# Redesigning a Minibinder Against a RelE/ParE Family Toxin

Target: type II toxin-antitoxin system RelE/ParE family toxin, from Chroococcales (possibly one domain of it)

Target sequence: MTYKVRLTAKANKVYSEADPILKKKIAKCLKLLQETPKNYPQIKALKGEFAGKYRFRVGDYRVIYTVDDSQSQVIVLLIEHRNQAYRQ

Starting binder: MSEELRQELANFISGRKVYARRVGYPPEALRRIAEAERYLKRGISRREFEAMEDAFFDYIDAQ

Structure prediction before any mutation:
């Protein structure tokens, strides 16, 4: 089963402005999310106030997203440096 | 080892197996899965778990 991956404007801005090395790593992440959005080494289900969201670790960055199984859709909400992402 | 850490380790092992299947079960990936499964039985500290995670991410990135 393949998911459609969509980015919010905020996430897309970070992706589009990333240097070539980071951009390539994020593109790999987005491709993996199409196939296995919940179960891969870099994926963690978040807890607490971020319950219902997932994080994919991309180097020093974190890709924060939701998975809608009913619509086979992944929405990438944020792409942020680990110092800023869900620090608690 | 806390129950939360145990669950995180179990989830990480599951993810490593998905990775291994996608790349054709290379011996090094299988060895790292076996290592993690041994920690599930005997325990691991949070610091040791995070170091093991980082090592696996480095391994994946090098492929």
């Amino acid at each position: 089963m393949t998911y459609k991956v969509r980015l919010t404007a905020k996430a897309n801005k970070v992706y589009s402005e990333a240097d070539p090395i980071l951009k390539k790593k994020i593109a790999k992440c987005l491709k993996l999310l199409q196939e296995t959005p919940k179960n891969y080494p870099q994926i963690k289900a978040l807890k607490g106030e971020f319950a219902g969201k997932y994080r994919f670790r991309v180097g020093d960055y974190r890709v924060i997203y939701t998975v809608d199984d009913s619509q086979s859709q992944v929405i990438v909400l944020l792409i942020e440096h680990r110092n800023q992402a869900y620090r608690q | 080892m806390s129950e939360e850490l145990r669950q995180e380790l179990a989830n990480f092992i599951s993810g490593r197996k998905v990775y291994a299947r996608r790349v054709g079960y290379p011996p090094e990936a299988l060895r790292r899965i076996a290592e993690a499964e041994r920690y599930l039985k005997r325990g691991i500290s949070r610091r040791e778990f995070e170091a093991m995670e980082d090592a696996f991410f480095d391994y994946i990135d090098a492929q």

Structures and binding changes alike were computed with a prediction model; nothing here was measured in the lab.

## 1. G15S, V23N, F57N

The first design changed two residues on binder helix 1 and one on helix 3. G15 made a backbone hydrogen bond to target N39, V23 had no steady contact, and F57 packed against target P41 and R57.

Together, the three mutations were predicted to strengthen binding greatly, and all became part of the reference. S15 kept the backbone hydrogen bond and added packing against N39, Y40 and P41. N23 only grazed Y40, while N57 hydrogen-bonded to target R57. R16 now packed on P41, though F12 and F56 no longer did. A plausible reason is that polar N57 suited the charged arginine better than phenylalanine had, but the three effects were not separated.

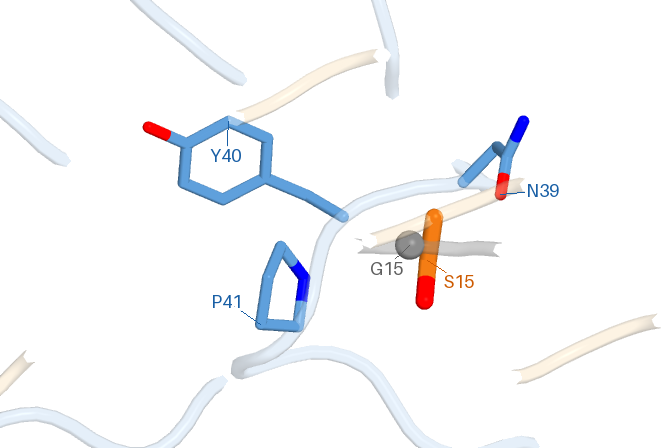
Close-up of G15S, with the old side chain in gray, the new one in orange and target residues N39, Y40 and P41 in blue. These views use one predicted model apiece and draw its polar contacts as dashes; the text follows the consensus of the predictions, so the two can differ.

## 2. R22T, D61L

R22, on helix 1, packed on target L32 and formed a salt bridge with E35. D61, near the end of helix 3, formed a salt bridge with target R57. This design replaced both charged residues with uncharged ones.

The pair was predicted to be severely damaging, so the reference stayed unchanged. The model gave no reliable placement for the new side chains. Losing two charge pairings at once probably hurt, though the shares of T22 and L61 are unknown.

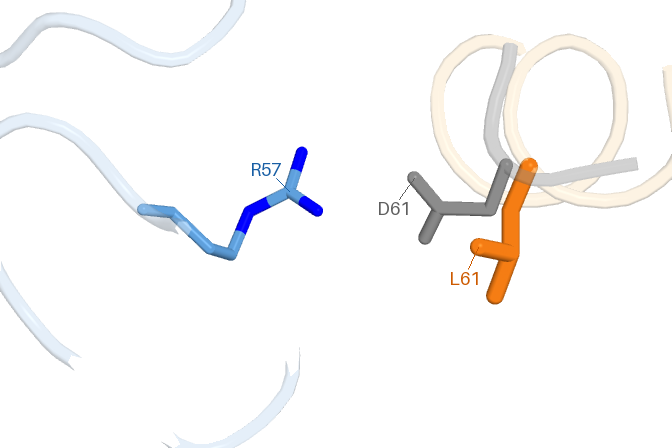
Close-up of D61L laid onto the earlier design's pose, with target R57.

## 3. R16Y, R22I, N57Q

R16 packed on target P41, R22 held its contacts with L32 and E35, and N57 hydrogen-bonded to target R57. All three were replaced together.

The combination was predicted to be tolerated, with binding essentially unchanged, and it was not carried forward. Y16 still packed on P41. I22 gave up the salt bridge but packed on L32 and Y40, and the side chain of Q57 hydrogen-bonded to both target R57 and the backbone of P41. V18 also gained packing on T36. These new contacts may have offset the lost charge pairing.

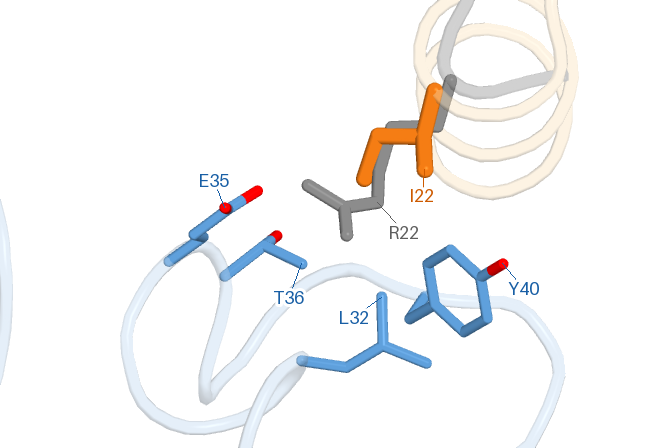
Close-up of R22I, with target residues L32, E35, T36 and Y40.

## 4. N57G, I60L

Both mutations fell on helix 3. N57 hydrogen-bonded to target R57, and I60 packed on P41. Glycine removed a side chain; leucine kept a greasy one of similar size.

Binding was predicted to weaken drastically, and the reference was kept. No dependable contacts could be read for either new residue. Glycine has no side chain with which to replace the hydrogen bond and can loosen a helix, so N57G is the likelier culprit, but I60L was never tested alone.

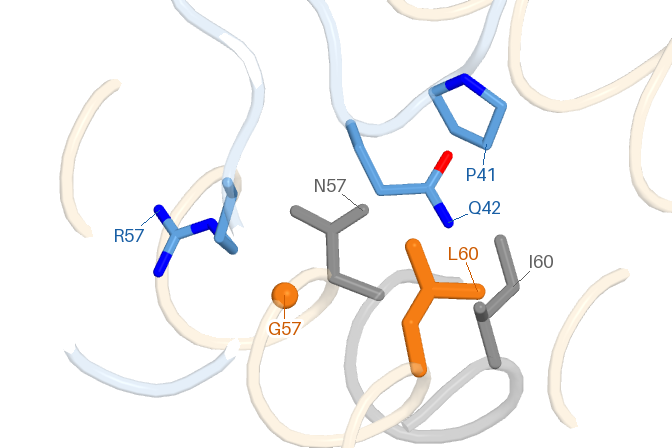
Close-up of N57G and I60L, with target residues P41, Q42 and R57.

## 5. S14L, Y19I, E53K

On helix 1, S14 hydrogen-bonded to target N39 and Y19 packed on Y40 and P41. On helix 3, E53 made only light contact with target K44. The mutations removed a polar group, an aromatic ring and a negative charge.

This set was predicted to be highly damaging, and none of it was retained. The model was unsure where the new side chains sat. Leucine cannot replace serine's hydrogen bond, and K53 would bring a positive charge towards K44; either could have contributed, as could the loss of the tyrosine ring.

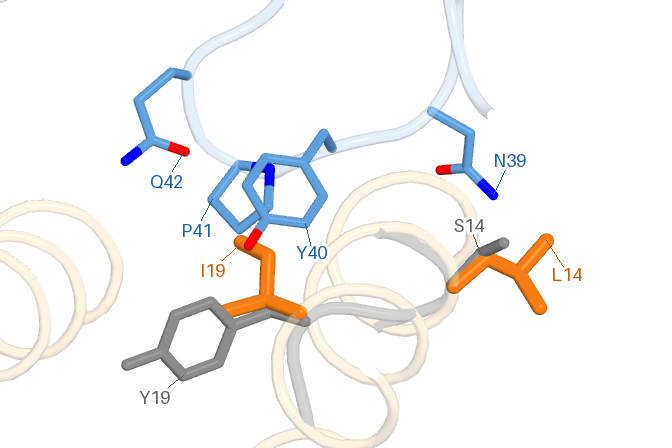
Close-up of S14L and Y19I laid onto the earlier design's pose, with target residues N39, Y40, P41 and Q42.

## 6. Y19P, R22K

Y19 packed on target Y40 and P41. One helical turn further on, R22 packed on L32 and paired with E35. Here proline replaced the tyrosine, while lysine preserved the positive charge at 22.

The design was predicted to bind far more weakly, leaving the reference in place. Neither new residue had a trustworthy position. Proline disrupts helices as well as removing the aromatic ring, which probably outweighed the conserved charge at 22.

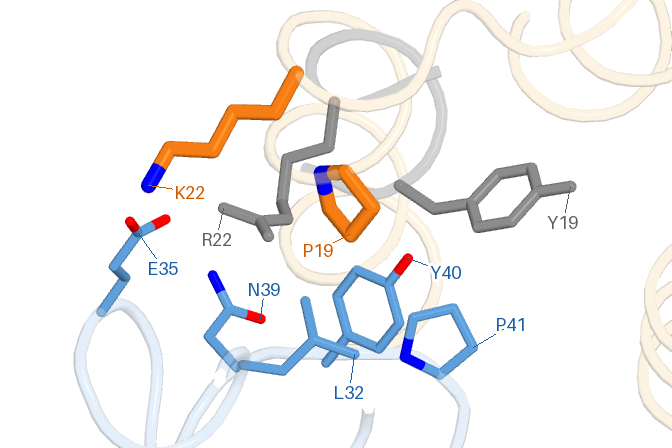
Close-up of Y19P and R22K laid onto the earlier design's pose, with target residues L32, E35, N39, Y40 and P41.

## 7. K41R, D58N

K41 sat on helix 2 and D58 on helix 3. Neither had a steady contact with the target. The first mutation kept a positive charge; the second removed a negative one.

The pair was predicted to be advantageous, and both mutations entered the reference. R41 and N58 still made no steady target contacts, so the interface does not explain the gain.

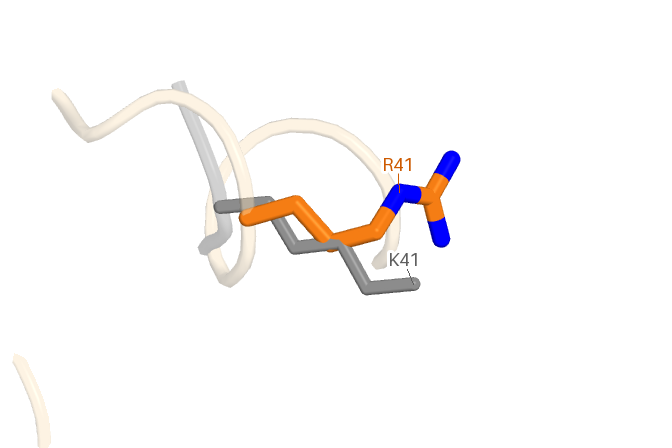
Close-up of K41R, with no target residue near enough to be drawn.

## 8. R22M, D61Q

This design returned to the two salt bridges, R22 with target E35 and D61 with target R57. Methionine offered length without charge, and glutamine offered polarity without charge.

A large loss of binding was predicted, and the reference did not change. The new contacts could not be assigned with confidence. Neither replacement can form a salt bridge, which probably mattered, though the two losses were again coupled.

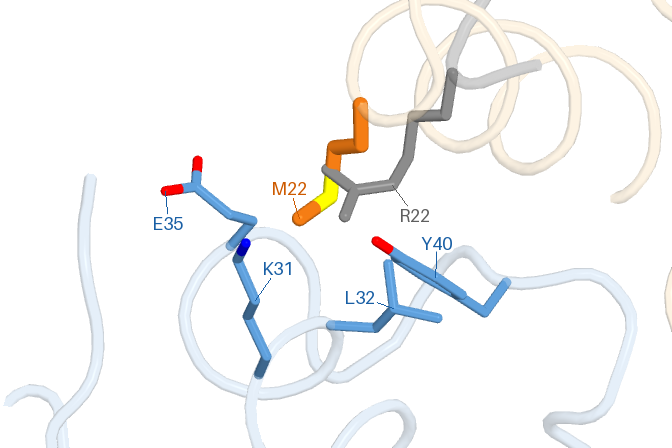
Close-up of R22M, with target residues K31, L32, E35 and Y40.

## 9. N11S, S15G

N11 lightly touched target N39. S15 made a backbone hydrogen bond to N39 and packed on N39, Y40 and P41. The second mutation restored the starting residue at 15.

Together they were predicted to weaken binding severely, so N11 and S15 remained. S11 had no steady contact, and G15 kept only faint touches on N39, Y40 and P41, without the hydrogen bond. The missing serine side chain probably explains part of the lost packing.

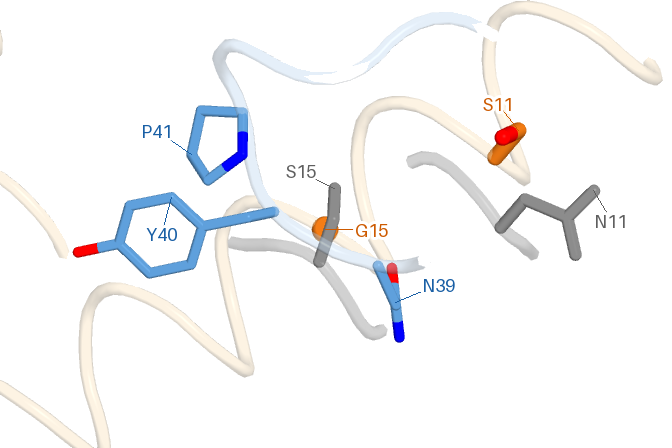
Close-up of N11S and S15G, with target residues N39, Y40 and P41.

## 10. N11R, D61Y

N11 still brushed target N39, and D61 still paired with target R57. Arginine made position 11 larger and charged; tyrosine made position 61 aromatic and neutral.

The prediction was strongly unfavorable, and the mutations were dropped. No contact of R11 or Y61 was dependable. Loss of the negative charge at 61 is a reasonable explanation, but R11 may have added to the damage.

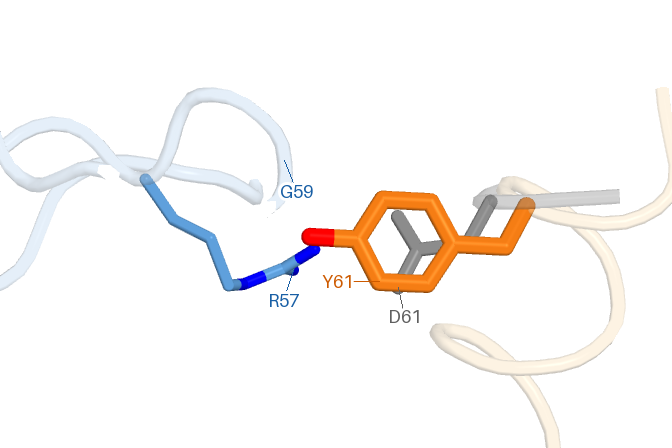
Close-up of D61Y laid onto the earlier design's pose, with target residues R57 and G59.

## 11. R16N, D61K

R16 packed its long side chain on target P41, while D61 formed its salt bridge with target R57. Asparagine shortened the first, and lysine reversed the charge of the second.

Binding was predicted to suffer heavily, and the reference held. The new side chains were not placed reliably. K61 would face R57 with a like charge, the probable main problem, although the shorter N16 may also have cost packing.

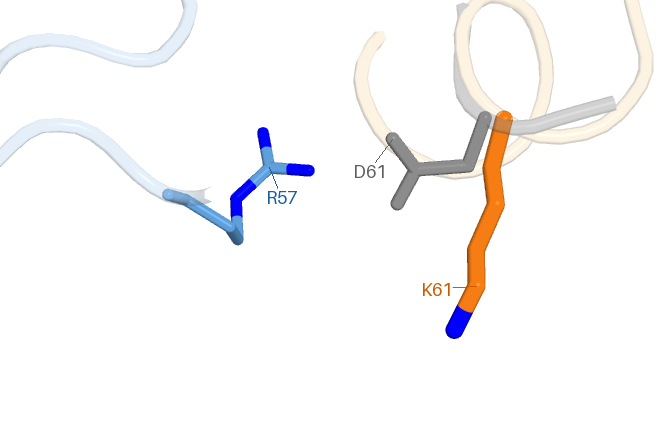
Close-up of D61K laid onto the earlier design's pose, with target R57.

## 12. Y19K, R22I

Y19 packed on target Y40 and P41, and R22 contacted L32 and E35. Lysine replaced the aromatic ring, and isoleucine returned at 22, this time without the companion mutations of design 3.

The two were predicted to be very damaging together, and neither was kept. Their contacts could not be resolved. Because I22 had been tolerated in other company, Y19K is the stronger suspect: lysine has no aromatic ring to lay against Y40 and P41.

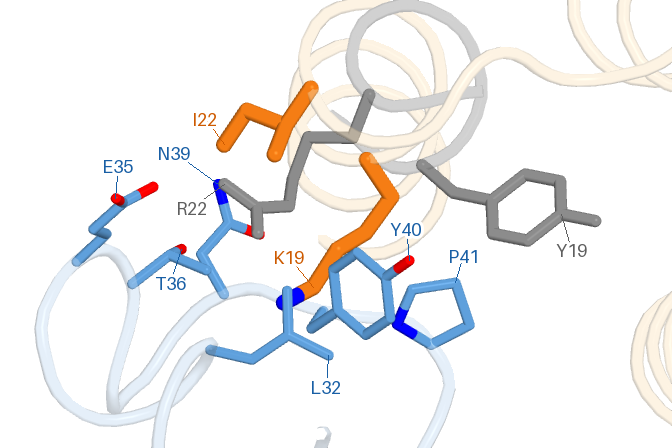
Close-up of Y19K and R22I laid onto the earlier design's pose, with target residues L32, E35, T36, N39, Y40 and P41.

## 13. S15V, Y19E

S15 contacted target N39, Y40 and P41, the last two of which also met Y19. Valine put a branched, nonpolar side chain at 15, and glutamate put a negative charge at 19.

The outcome was predicted to be much weaker binding, with the reference retained. Neither residue's new position was clear. Glutamate is a poor substitute for tyrosine in nonpolar packing, but the contribution of V15 cannot be separated.

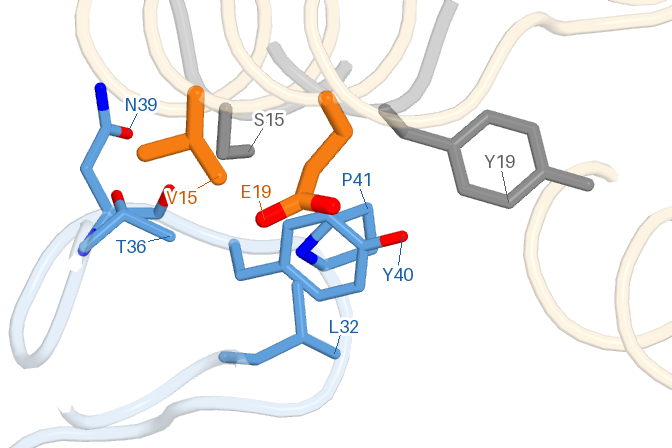
Close-up of S15V and Y19E, laid onto the earlier design's pose, with target residues L32, T36, N39, Y40 and P41.

## 14. N11Q, R16M

N11 only grazed target N39, and R16 packed on P41. Glutamine extended the first side chain while keeping its amide; methionine replaced the second with an uncharged, flexible one.

This pair was predicted to strengthen binding greatly and became the new reference. Q11 hydrogen-bonded to N39, whereas M16 touched P41 only lightly. Elsewhere, F12 packed on P41, E53 formed a salt bridge with K44, and D54 formed one with target R57, while N57 lost its hydrogen bond to that arginine. Glutamine's extra reach probably helped, but the effect of M16 was not isolated.

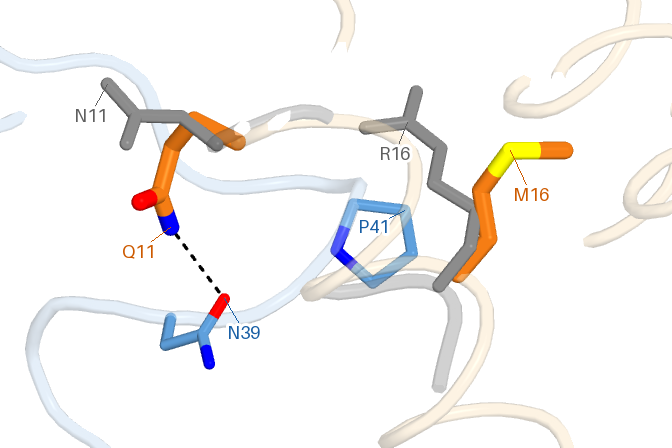
Close-up of N11Q and R16M, with target residues N39 and P41.

## 15. D54L, D61S

D54 and D61, both on helix 3, each formed a salt bridge with target R57. The design neutralized both positions.

It was predicted to weaken binding profoundly, so both aspartates stayed. L54 and S61 had no steady contacts, and R22, N23 and N57 also lost packing or hydrogen bonds. Leaving R57 without either acidic partner is the likely cause.

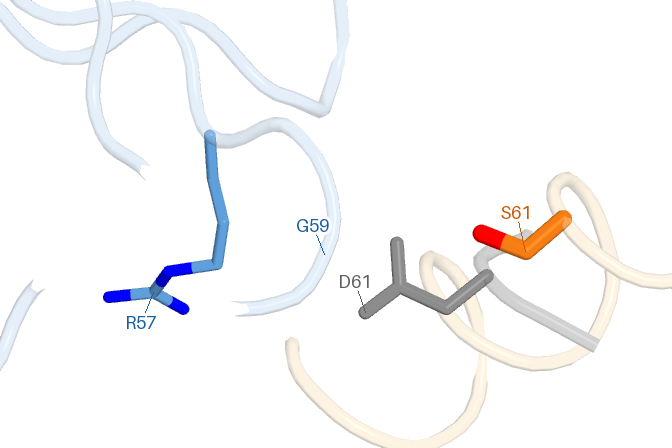
Close-up of D61S, with target residues R57 and G59.

## 16. Y19M, D61M

Y19 packed on target Y40 and P41, and D61 paired with target R57. Methionine replaced both.

The result was predicted to be strongly damaging, and the reference stood. M19 still packed on Y40 and P41, but M61 merely brushed K28 and Q42. Hydrogen bonds from N23 to Y40 and from N58 to R57 also disappeared, as did N57's packing on R57. With contacts at 19 preserved, the lost charge at 61 seems the likelier cause.

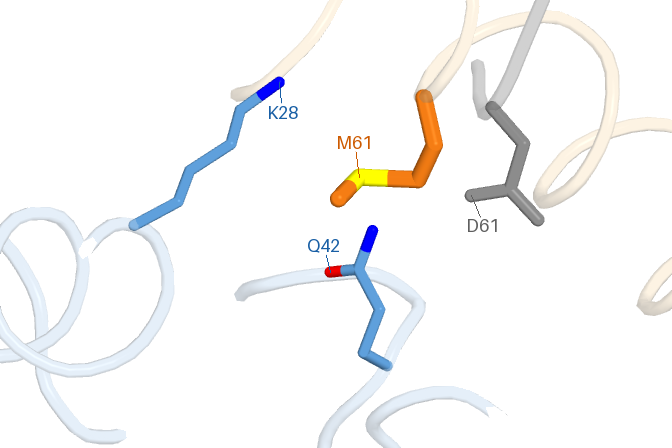
Close-up of D61M, with the old binder laid onto the new pose and target residues K28 and Q42.

## Final design

The best design overall was number 14, predicted to bind far more strongly than the start.

Final binder: MSEELRQELAQFISSMKVYARRNGYPPEALRRIAEAERYLRRGISRREFEAMEDAFNNYIDAQ

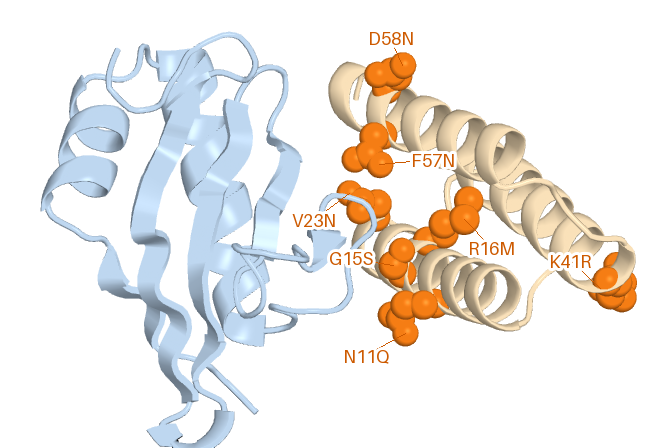
The whole final complex, with the target in pale blue, the binder in pale orange and side chains that differ from the start as orange spheres.

## What this target wants from a binder

The predictions favor a helix 1 that meets target N39, Y40 and P41 with small polar, amide and aromatic side chains. Serine suits 14 and 15, glutamine suits 11, and tyrosine suits 19, where every replacement tried came with a large predicted loss. Position 16 is more forgiving: arginine, tyrosine and methionine all appeared in well-predicted designs.

On helix 3, the predictions favor negative charge facing target R57. Every replacement of D61 coincided with a large loss, and D54 adds a second acidic partner. E53 can pair with K44. Position 57 favors an amide, either asparagine or glutamine, over glycine.

R22 pairs with E35, but isoleucine was tolerated there once, so charge at 22 looks useful rather than essential. The main things to avoid are neutral or positive residues at 61, proline or charged residues at 19, and glycine at 15 or 57. Most of these mutations were tested in combination, so their individual effects remain uncertain.